The target is a LytTR family DNA-binding domain-containing protein from Lactobacillaceae, possibly just one domain of it: MAEKQNEAAAYHRENLFSYKIGPRFFSLPLKEVVYLYTEKENPGHINLLAVTRKVTFPGNLNALEAQYPMLFRCDKSYLVNLSNIANYDSKTRSLSFIDGSEAKVSFRKSRELVAKLKQMM

The starting design is a 73-residue minibinder: DEANRLRIRVIRVQARFILRNAPPDERRELRRLLRERMRGLEEKSPAELAAIFDEFSSIRQRVLKEKLLAEAQ

Here is the predicted structure of the unmutated complex.
């Protein structure tokens, strides 16, 4: 039941972010995910920003949030990897990411964000 | 290639924020370390760049955590 191959595969899957475009599957180390976001102009699609790639794929942020509980839903359009936050300015509630971009965090999510940053780091 | 260029940009942004958030008593030493690691980034192999990314991520996460803890007075 708990074979070494099965345990290694499960561990490996927990460390990967995976997506699909048509019949093709893609993956990357989860630590390389910076953020995922949606745009009103392109419904049903997810934009991924990672350390080594930028890609758009069909998907749903709610489903991805459920599948990747280590990612943080900082608003309805963004799902972010807290491990790749470069800075958080509590006065403006502005997140800076390691790609140089920024996002705002609602007041309602700000206390949870700070608690998670202190715990994860 | 493109993946390497993106990773190099991320490494440089990480270094900038590390120094911006560094405690005063660590800033000189961190600046020296980051400068040394960043020498010749465009000449480094993908494996070397990945190792630098991991090292800078660890430093950045610690420095950011300490900054946030200090601000939570």
């Amino acid at each position: 039941m708990a074979e070494k191959q099965n345990e290694a595969a499960a561990y490996h899957r927990e460390n990967l972010f995976s997506y699909k475009i048509g019949p093709r599957f893609f993956s990357l180390p989860l630590k390389e995910v910076v953020y995922l976001y949606t745009e009103k102009e392109n419904p049903g699609h997810i934009n991924l920003l990672a350390v080594t790639r930028k890609v758009t794929f069909p998907g749903n942020l709610n489903a991805l949030e459920a599948q990747y509980p280590m990612l943080f839903r900082c608003d309805k359009s963004y799902l972010v990897n807290l491990s790749n936050i470069a800075n958080y300015d509590s006065k403006t509630r502005s997140l800076s990411f390691i790609d140089g971009s920024e996002a705002k965090v609602s007041f309602r999510k700000s206390r949870e964000l700070v608690a998670k940053l202190k715990q994860m780091m | 290639d493109e993946a390497n260029r993106l990773r190099i940009r991320v490494i440089r942004v990480q270094a900038r924020f590390i120094l911006r958030n560094a405690p005063p008593d660590e800033r000189r030493e961190l600046r020296r370390l980051l400068r040394e690691r960043m020498r010749g980034l465009e000449e480094k192999s993908p494996a070397e760049l990945a190792a630098i990314f991991d090292e800078f991520s660890s430093i950045r996460q610690r420095v950011l955590k300490e900054k946030l803890l200090a601000e939570a007075q």

The target's site includes strand residues Ala86, Asn87 and Ser96, loop residues Val51, Thr52, Ser83, Ile85, Ile98 and Asp99, and helical residues Lys31, Glu32, Leu117 and Lys118. The binder faces it with helices 1 and 3.

Every structure and binding outcome here is computed, not measured. Each candidate alters the running best, initially the starting design, and its changes are kept only if predicted binding improves.

## Candidate 1

What is the expected outcome of V13H with L69Y?

Prediction: Probably diminished binding. In helix 1, Val13 packs against target Ile98 and Gly100; histidine keeps both and adds a hydrogen bond to target Phe97's backbone. In helix 3, Tyr69 rests on target Lys118 as leucine does. Binder Lys65 loses its hydrogen bond to target Met121, but neither change can be singled out.

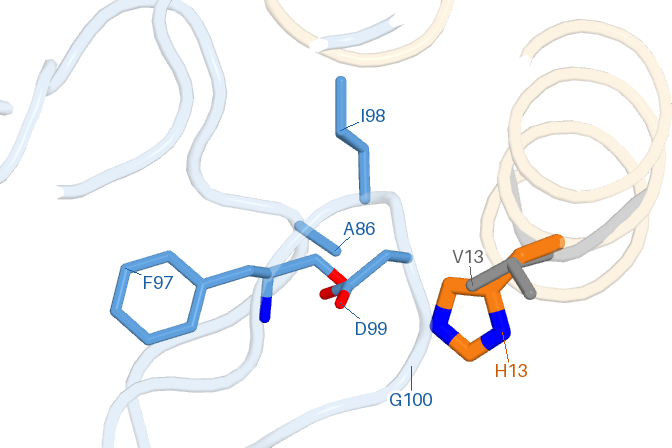
V13H near target Phe97, Ile98 and Gly100, with the old side chain gray, the new one orange and target residues blue. In every panel, a dashed line is a polar contact in that particular model; the text goes by what most predictions agree on, which may be fewer bonds.

## Candidate 2

Would the P23A variant be a stronger or a weaker candidate?

Prediction: Stronger, it seems, and P23A is kept. Neither residue at this loop position steadily touches the target. Elsewhere, binder Asn21 gains a hydrogen bond to target Ala86's backbone and binder Leu68 reaches target Lys118, though binder Lys65 loses a hydrogen bond. Removing proline's rigid ring may let the helices settle differently.

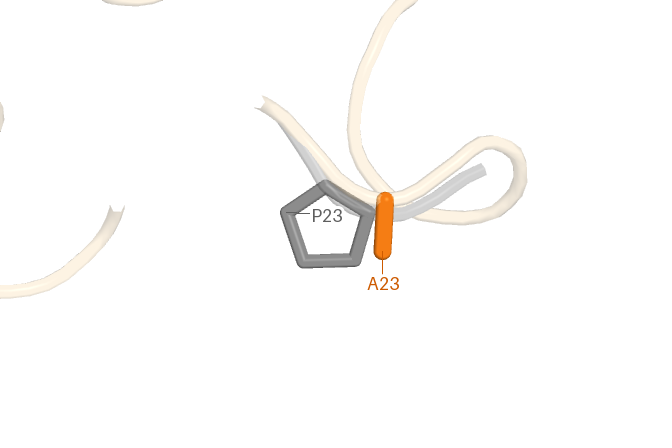
P23A, with no target residue close enough to draw.

## Candidate 3

If Q14R were made, would you call the result stronger or weaker?

Prediction: Much weaker. Gln14, in helix 1, lies against target Ile98; with arginine, no reliable bound arrangement emerges. A longer, charged side chain may fit poorly beside that hydrophobic residue.

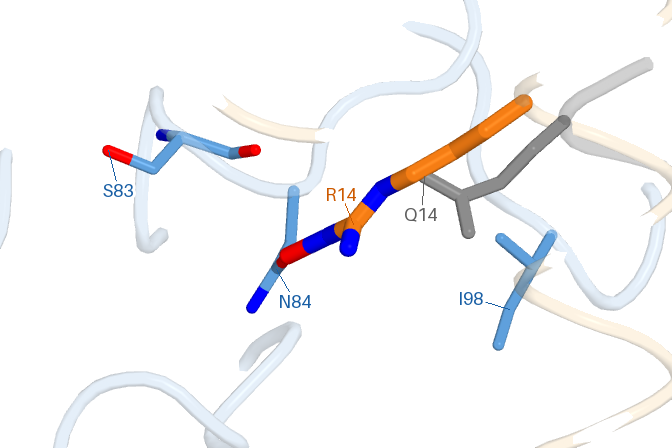
Q14R near target Ser83, Asn84 and Ile98.

## Candidate 4

Which better describes the variant with R7D, V10Y, V13S and R16I: stronger than the running best, or weaker?

Prediction: Far weaker. All four lie in helix 1. Asp7 loses arginine's salt bridge to target Glu32, whose charge may now repel it. Tyr10 touches more target residues than valine, Ser13 trades packing for a hydrogen bond to target Ile98's backbone, and Ile16 loses a marginal contact. Their separate effects are unknown.

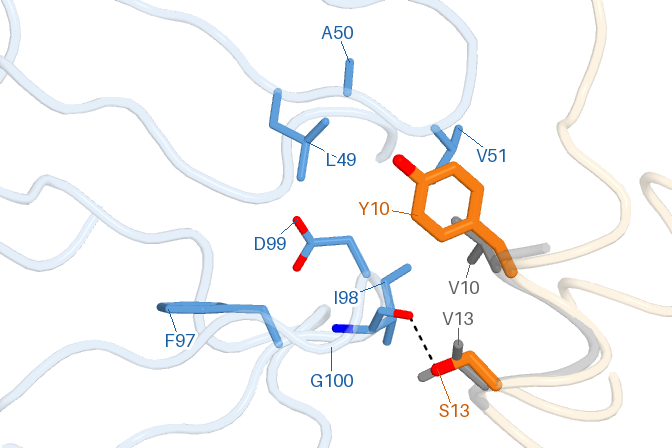
V10Y and V13S near target Val51, Ile98 and Asp99.

## Candidate 5

What binding outcome would you expect from E43Q?

Prediction: Probably unchanged binding. This binder loop position makes no steady target contact before or after, so its charge seems to matter little.

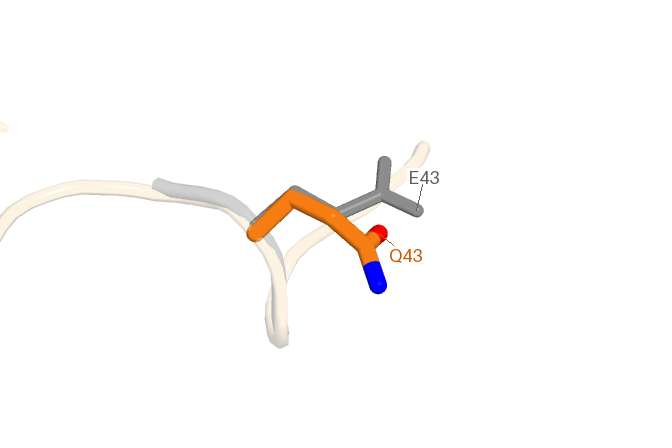
E43Q, with no target residue within drawing range.

## Candidate 6

Would R7N with V10E make a stronger or a weaker candidate?

Prediction: Much weaker, it seems, with no dependable placement on the target. Helix 1 gives up Arg7's salt bridge to target Glu32, and a negative charge replaces the valine packed against target Ile98. Either could be costly.

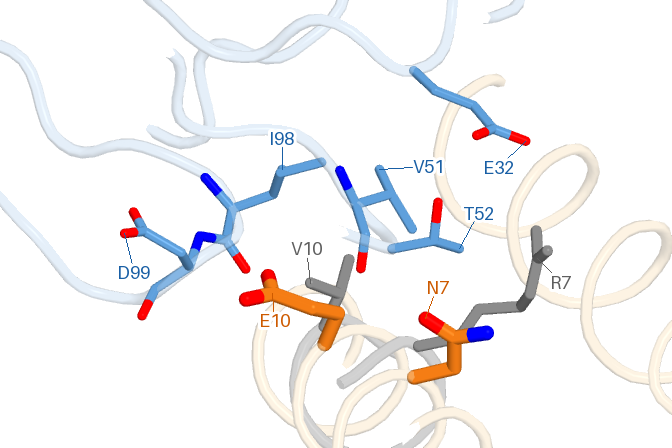
V10E and R7N, laid onto the earlier design's pose, near target Glu32, Val51 and Ile98.

## Candidate 7

If F17M and F53K were made, would you call the result stronger or weaker?

Prediction: Far weaker. In helix 1, Phe17 covers target Ala86, Asn87 and Ser96, while methionine reaches only Ala86. In helix 3, Lys53 keeps phenylalanine's contact with target Val51 but loses Ile98. Binder Arg7's salt bridge also disappears. Losing aromatic surface plausibly loosens the fit.

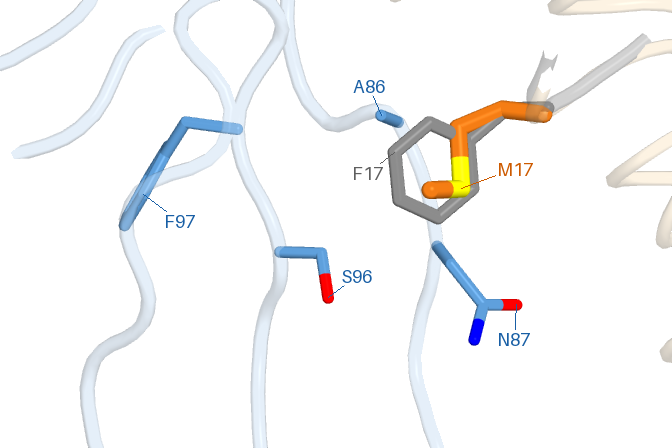
F17M near target Ala86, Asn87 and Ser96.

## Candidate 8

Which better describes L64K: a stronger binder than the running best, or a weaker one?

Prediction: A much weaker one. Leu64, in helix 3, packs against target Ile85 and Asn87, and with lysine the complex cannot be placed with confidence. Burying a charge there is probably expensive.

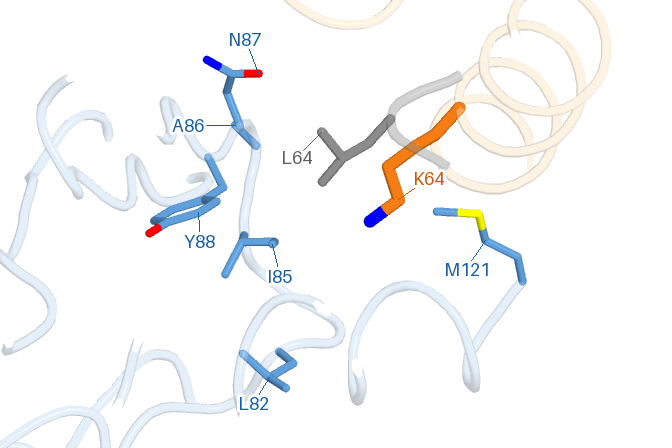
L64K near target Ile85, Asn87 and Met121.

## Candidate 9

What is the expected outcome of L6I with F53Q?

Prediction: Probably unchanged binding. Binder position 6, in helix 1, shifts from target Thr52 and Arg53 to Val51. Binder Gln53 loses target Val51 and only grazes Ile98. Unless the changes offset each other, binder Phe53 matters less than its contacts suggest.

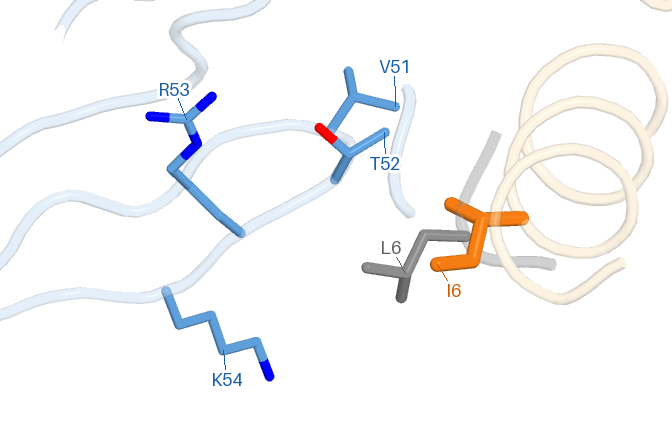
L6I near target Val51, Thr52 and Arg53.

## Candidate 10

Would F17L with F53I make a stronger or a weaker candidate?

Prediction: Far weaker, it seems. Binder Leu17 retains only target Ala86, binder Ile53 makes no steady contact, and binder Arg7 loses its salt bridge. Hydrophobicity alone appears insufficient. Since candidate 9 tolerates losing Phe53, position 17 is the likelier cause, though it is not isolated.

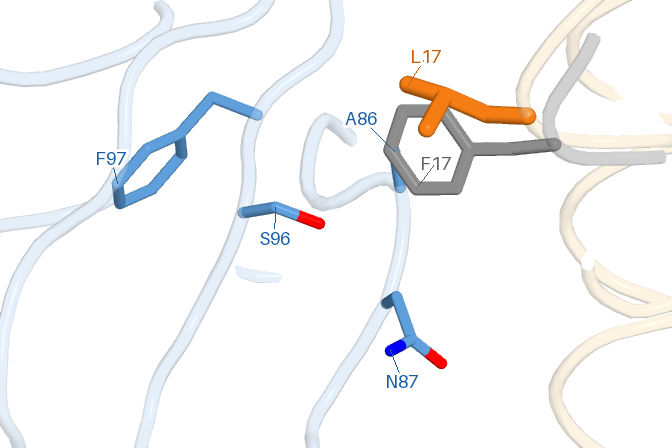
F17L near target Ala86, Asn87 and Ser96.

## Candidate 11

If R60Y and K67R were made, would you call the result stronger or weaker?

Prediction: Much weaker. In helix 3, Arg60 hydrogen-bonds to the backbone of target Ser83 and Ile85 and packs against Ala86 and Ile98. Tyrosine keeps the Ile85 bond but loses the Ser83 bond and both of those packing partners. Binder Arg67 keeps lysine's bond to target Asn87 and adds one to Tyr88's backbone, apparently without compensating.

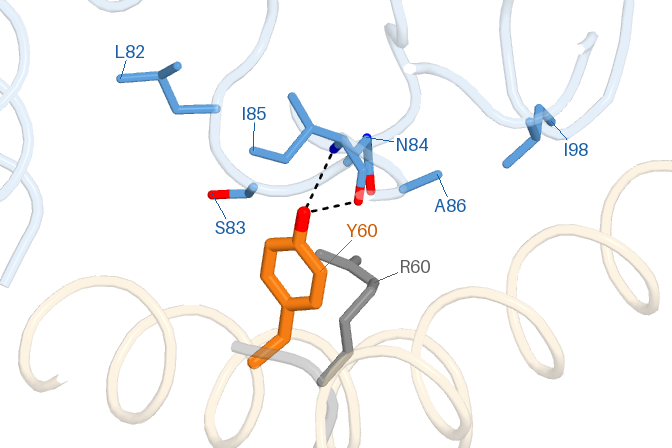
R60Y near target Ser83, Ile85, Ala86 and Ile98.

## Candidate 12

Which better describes the variant with V13N, E43Q, L64F and A72S: stronger than the running best, or weaker?

Prediction: Stronger, and all four are kept. Binder Phe64 retains leucine's contacts and reaches target Leu117, plausibly filling hydrophobic space better. Binder Asn13 swaps packing for a hydrogen bond to target Asp99's backbone. Ser72, ending helix 3, hydrogen-bonds to target Lys118, which alanine merely brushes. Binder Gln43 stays out of contact. No single change can take the credit.

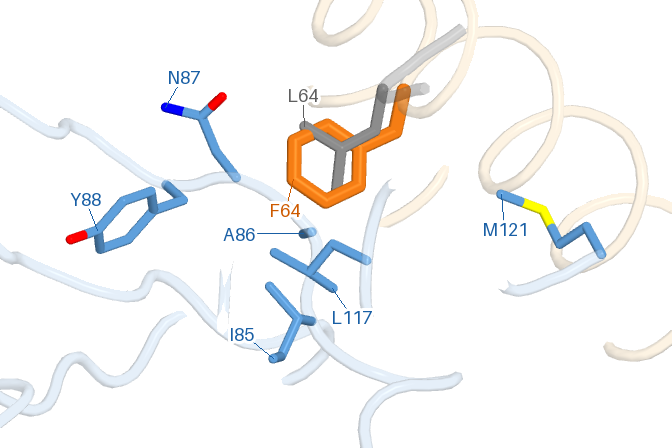
L64F near target Ile85, Asn87 and Leu117.

## Candidate 13

What outcome would you expect from F17N, M38Q, S58E and R60N?

Prediction: Probably greatly diminished binding. Binder Asn17 touches only target Ala86, and binder Asn60 keeps only the bond to target Ile85's backbone. Both seem too short to replace their predecessors. Positions 38, in helix 2, and 58, in helix 3, make no steady target contact either way.

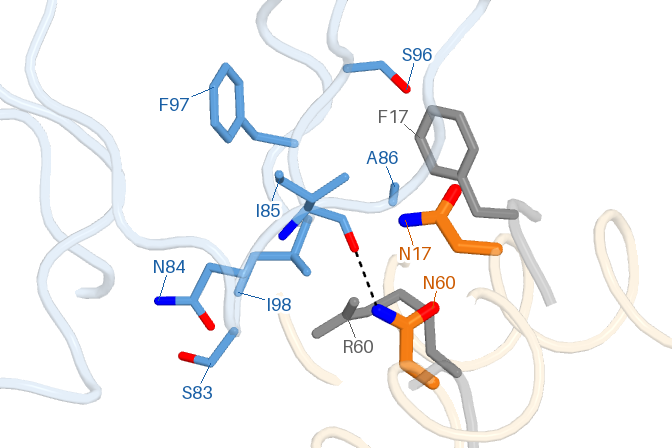
R60N and F17N near target Ser83, Ile85, Ala86 and Ser96.

## Candidate 14

Would S72Q make a stronger or a weaker candidate?

Prediction: Neither; it seems equivalent. Binder Gln72 packs against target Lys118 in place of serine's hydrogen bond, so that bond looks dispensable.

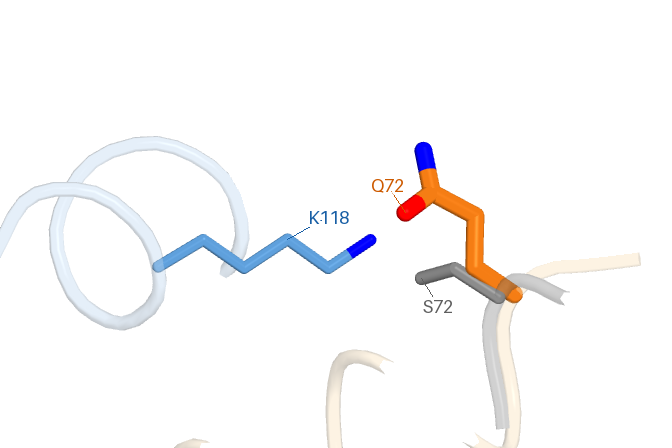
S72Q beside target Lys118.

## Candidate 15

If R60E were made, would you call the result stronger or weaker?

Prediction: Far weaker. Binder Glu60 touches only target Ala86, losing both backbone hydrogen bonds. Arginine can donate hydrogen bonds to backbone carbonyl oxygens, whereas charged glutamate cannot. This lone change supports Arg60 as an anchor.

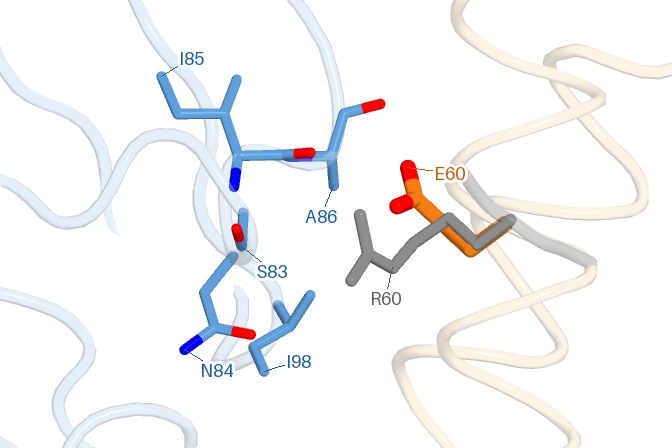
R60E near target Ser83, Ile85 and Ala86.

## Candidate 16

Which better describes L6I with F17Y: stronger than the running best, or weaker?

Prediction: Much weaker. Binder Ile6 moves from target Thr52 to Val51 and Arg53, while binder Tyr17 keeps all of phenylalanine's partners. The contacts do not explain so large a drop. Since candidate 9 tolerates L6I, tyrosine's extra hydroxyl is a tentative suspect.

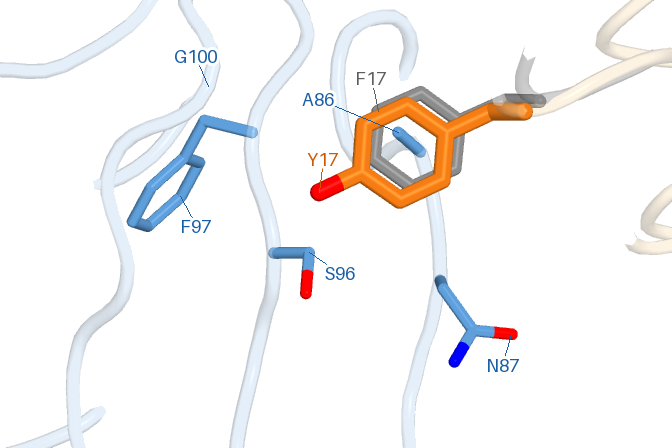
F17Y near target Ala86, Asn87 and Ser96.

## Candidate 17

What is the expected outcome of R7Y, V10T, Q61W and K65Y?

Prediction: Probably greatly diminished binding. Binder Tyr7 replaces the salt bridge to target Glu32 with a hydrogen bond and packing, and binder Thr10 loses target Asp99. In helix 3, Trp61 and Tyr65 pack near the target's C-terminus but give up hydrogen bonds to the backbone of target Ser83 and Met120, respectively. The added bulk may not repay those losses.

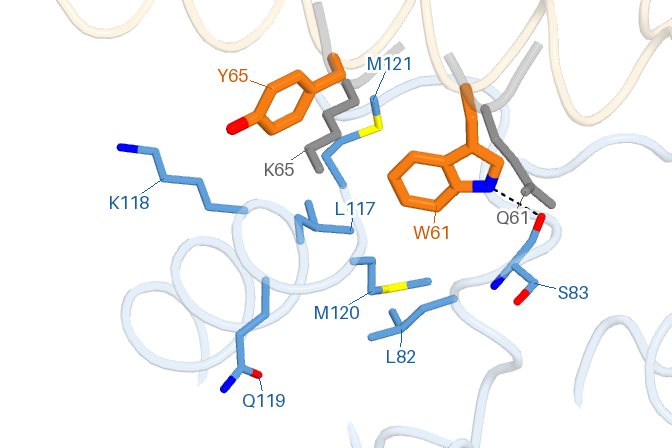
Q61W and K65Y near target Ser83, Lys118, Met120 and Met121.

## Candidate 18

Would R7Y with I52V make a stronger or a weaker candidate?

Prediction: Stronger, it seems, and both are kept. Binder Tyr7 hydrogen-bonds to target Glu32 and packs against it, while retaining Val51 and Thr52. Position 52 in the binder's helix 3 has no steady contact either way, though its neighbor Phe53 now reaches target Lys31. Either change may help, and candidate 17's drop probably stems from its other changes.

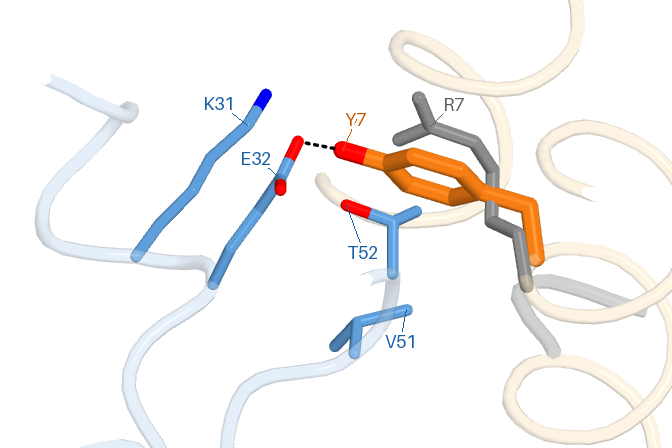
R7Y near target Glu32, Val51 and Thr52.

## Candidate 19

If F17V and R60I were made, would you call the result stronger or weaker?

Prediction: Much weaker. Binder Val17 reaches only target Ala86. Binder Ile60 preserves packing on target Ala86 and Ile98, but its hydrocarbon side chain cannot replace arginine's hydrogen bonds. Both losses probably contribute.

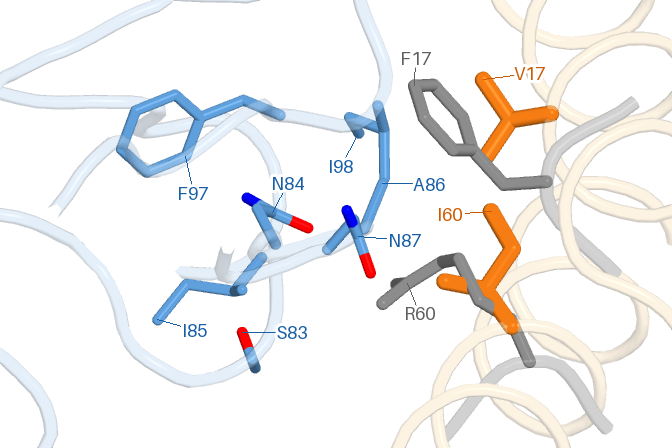
R60I and F17V near target Ser83, Ile85, Ala86 and Asn87.

## What the target wants

Candidate 18 is the best overall, carrying R7Y, V13N, P23A, E43Q, I52V, L64F and A72S. It has a confidently modelled interface and is predicted to bind far better than the starting design: DEANRLYIRVIRNQARFILRNAAPDERRELRRLLRERMRGLEQKSPAELAAVFDEFSSIRQRVFKEKLLAESQ

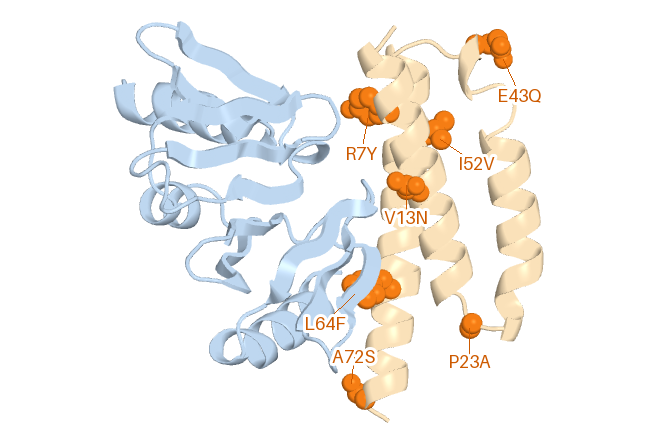
The final complex, with the target pale blue, the binder pale orange and side chains that differ from the start as orange spheres.

In binder helix 3, the predictions favor Arg60, a long hydrogen-bond donor for the backbone of target Ser83 and Ile85, and a large hydrophobic residue at 64, such as phenylalanine, against target Ile85 and Leu117.

In helix 1, they favor Phe17 across target Ala86, Asn87 and Ser96. Every replacement fares poorly, though always alongside other changes. Around target Ile98 and Asp99 they favor uncharged binder residues: Val10, Asn13 and Gln14. Binder position 7 suits tyrosine or arginine, both able to reach target Glu32 while packing on Val51. Away from the interface, Ala23 is preferred to proline, while binder positions 43 and 72 tolerate the swaps tried.

The predictions argue against glutamate at binder position 60, lysine at 64 and arginine at 14, and less directly against acids at 7 and 10 or anything but phenylalanine at 17.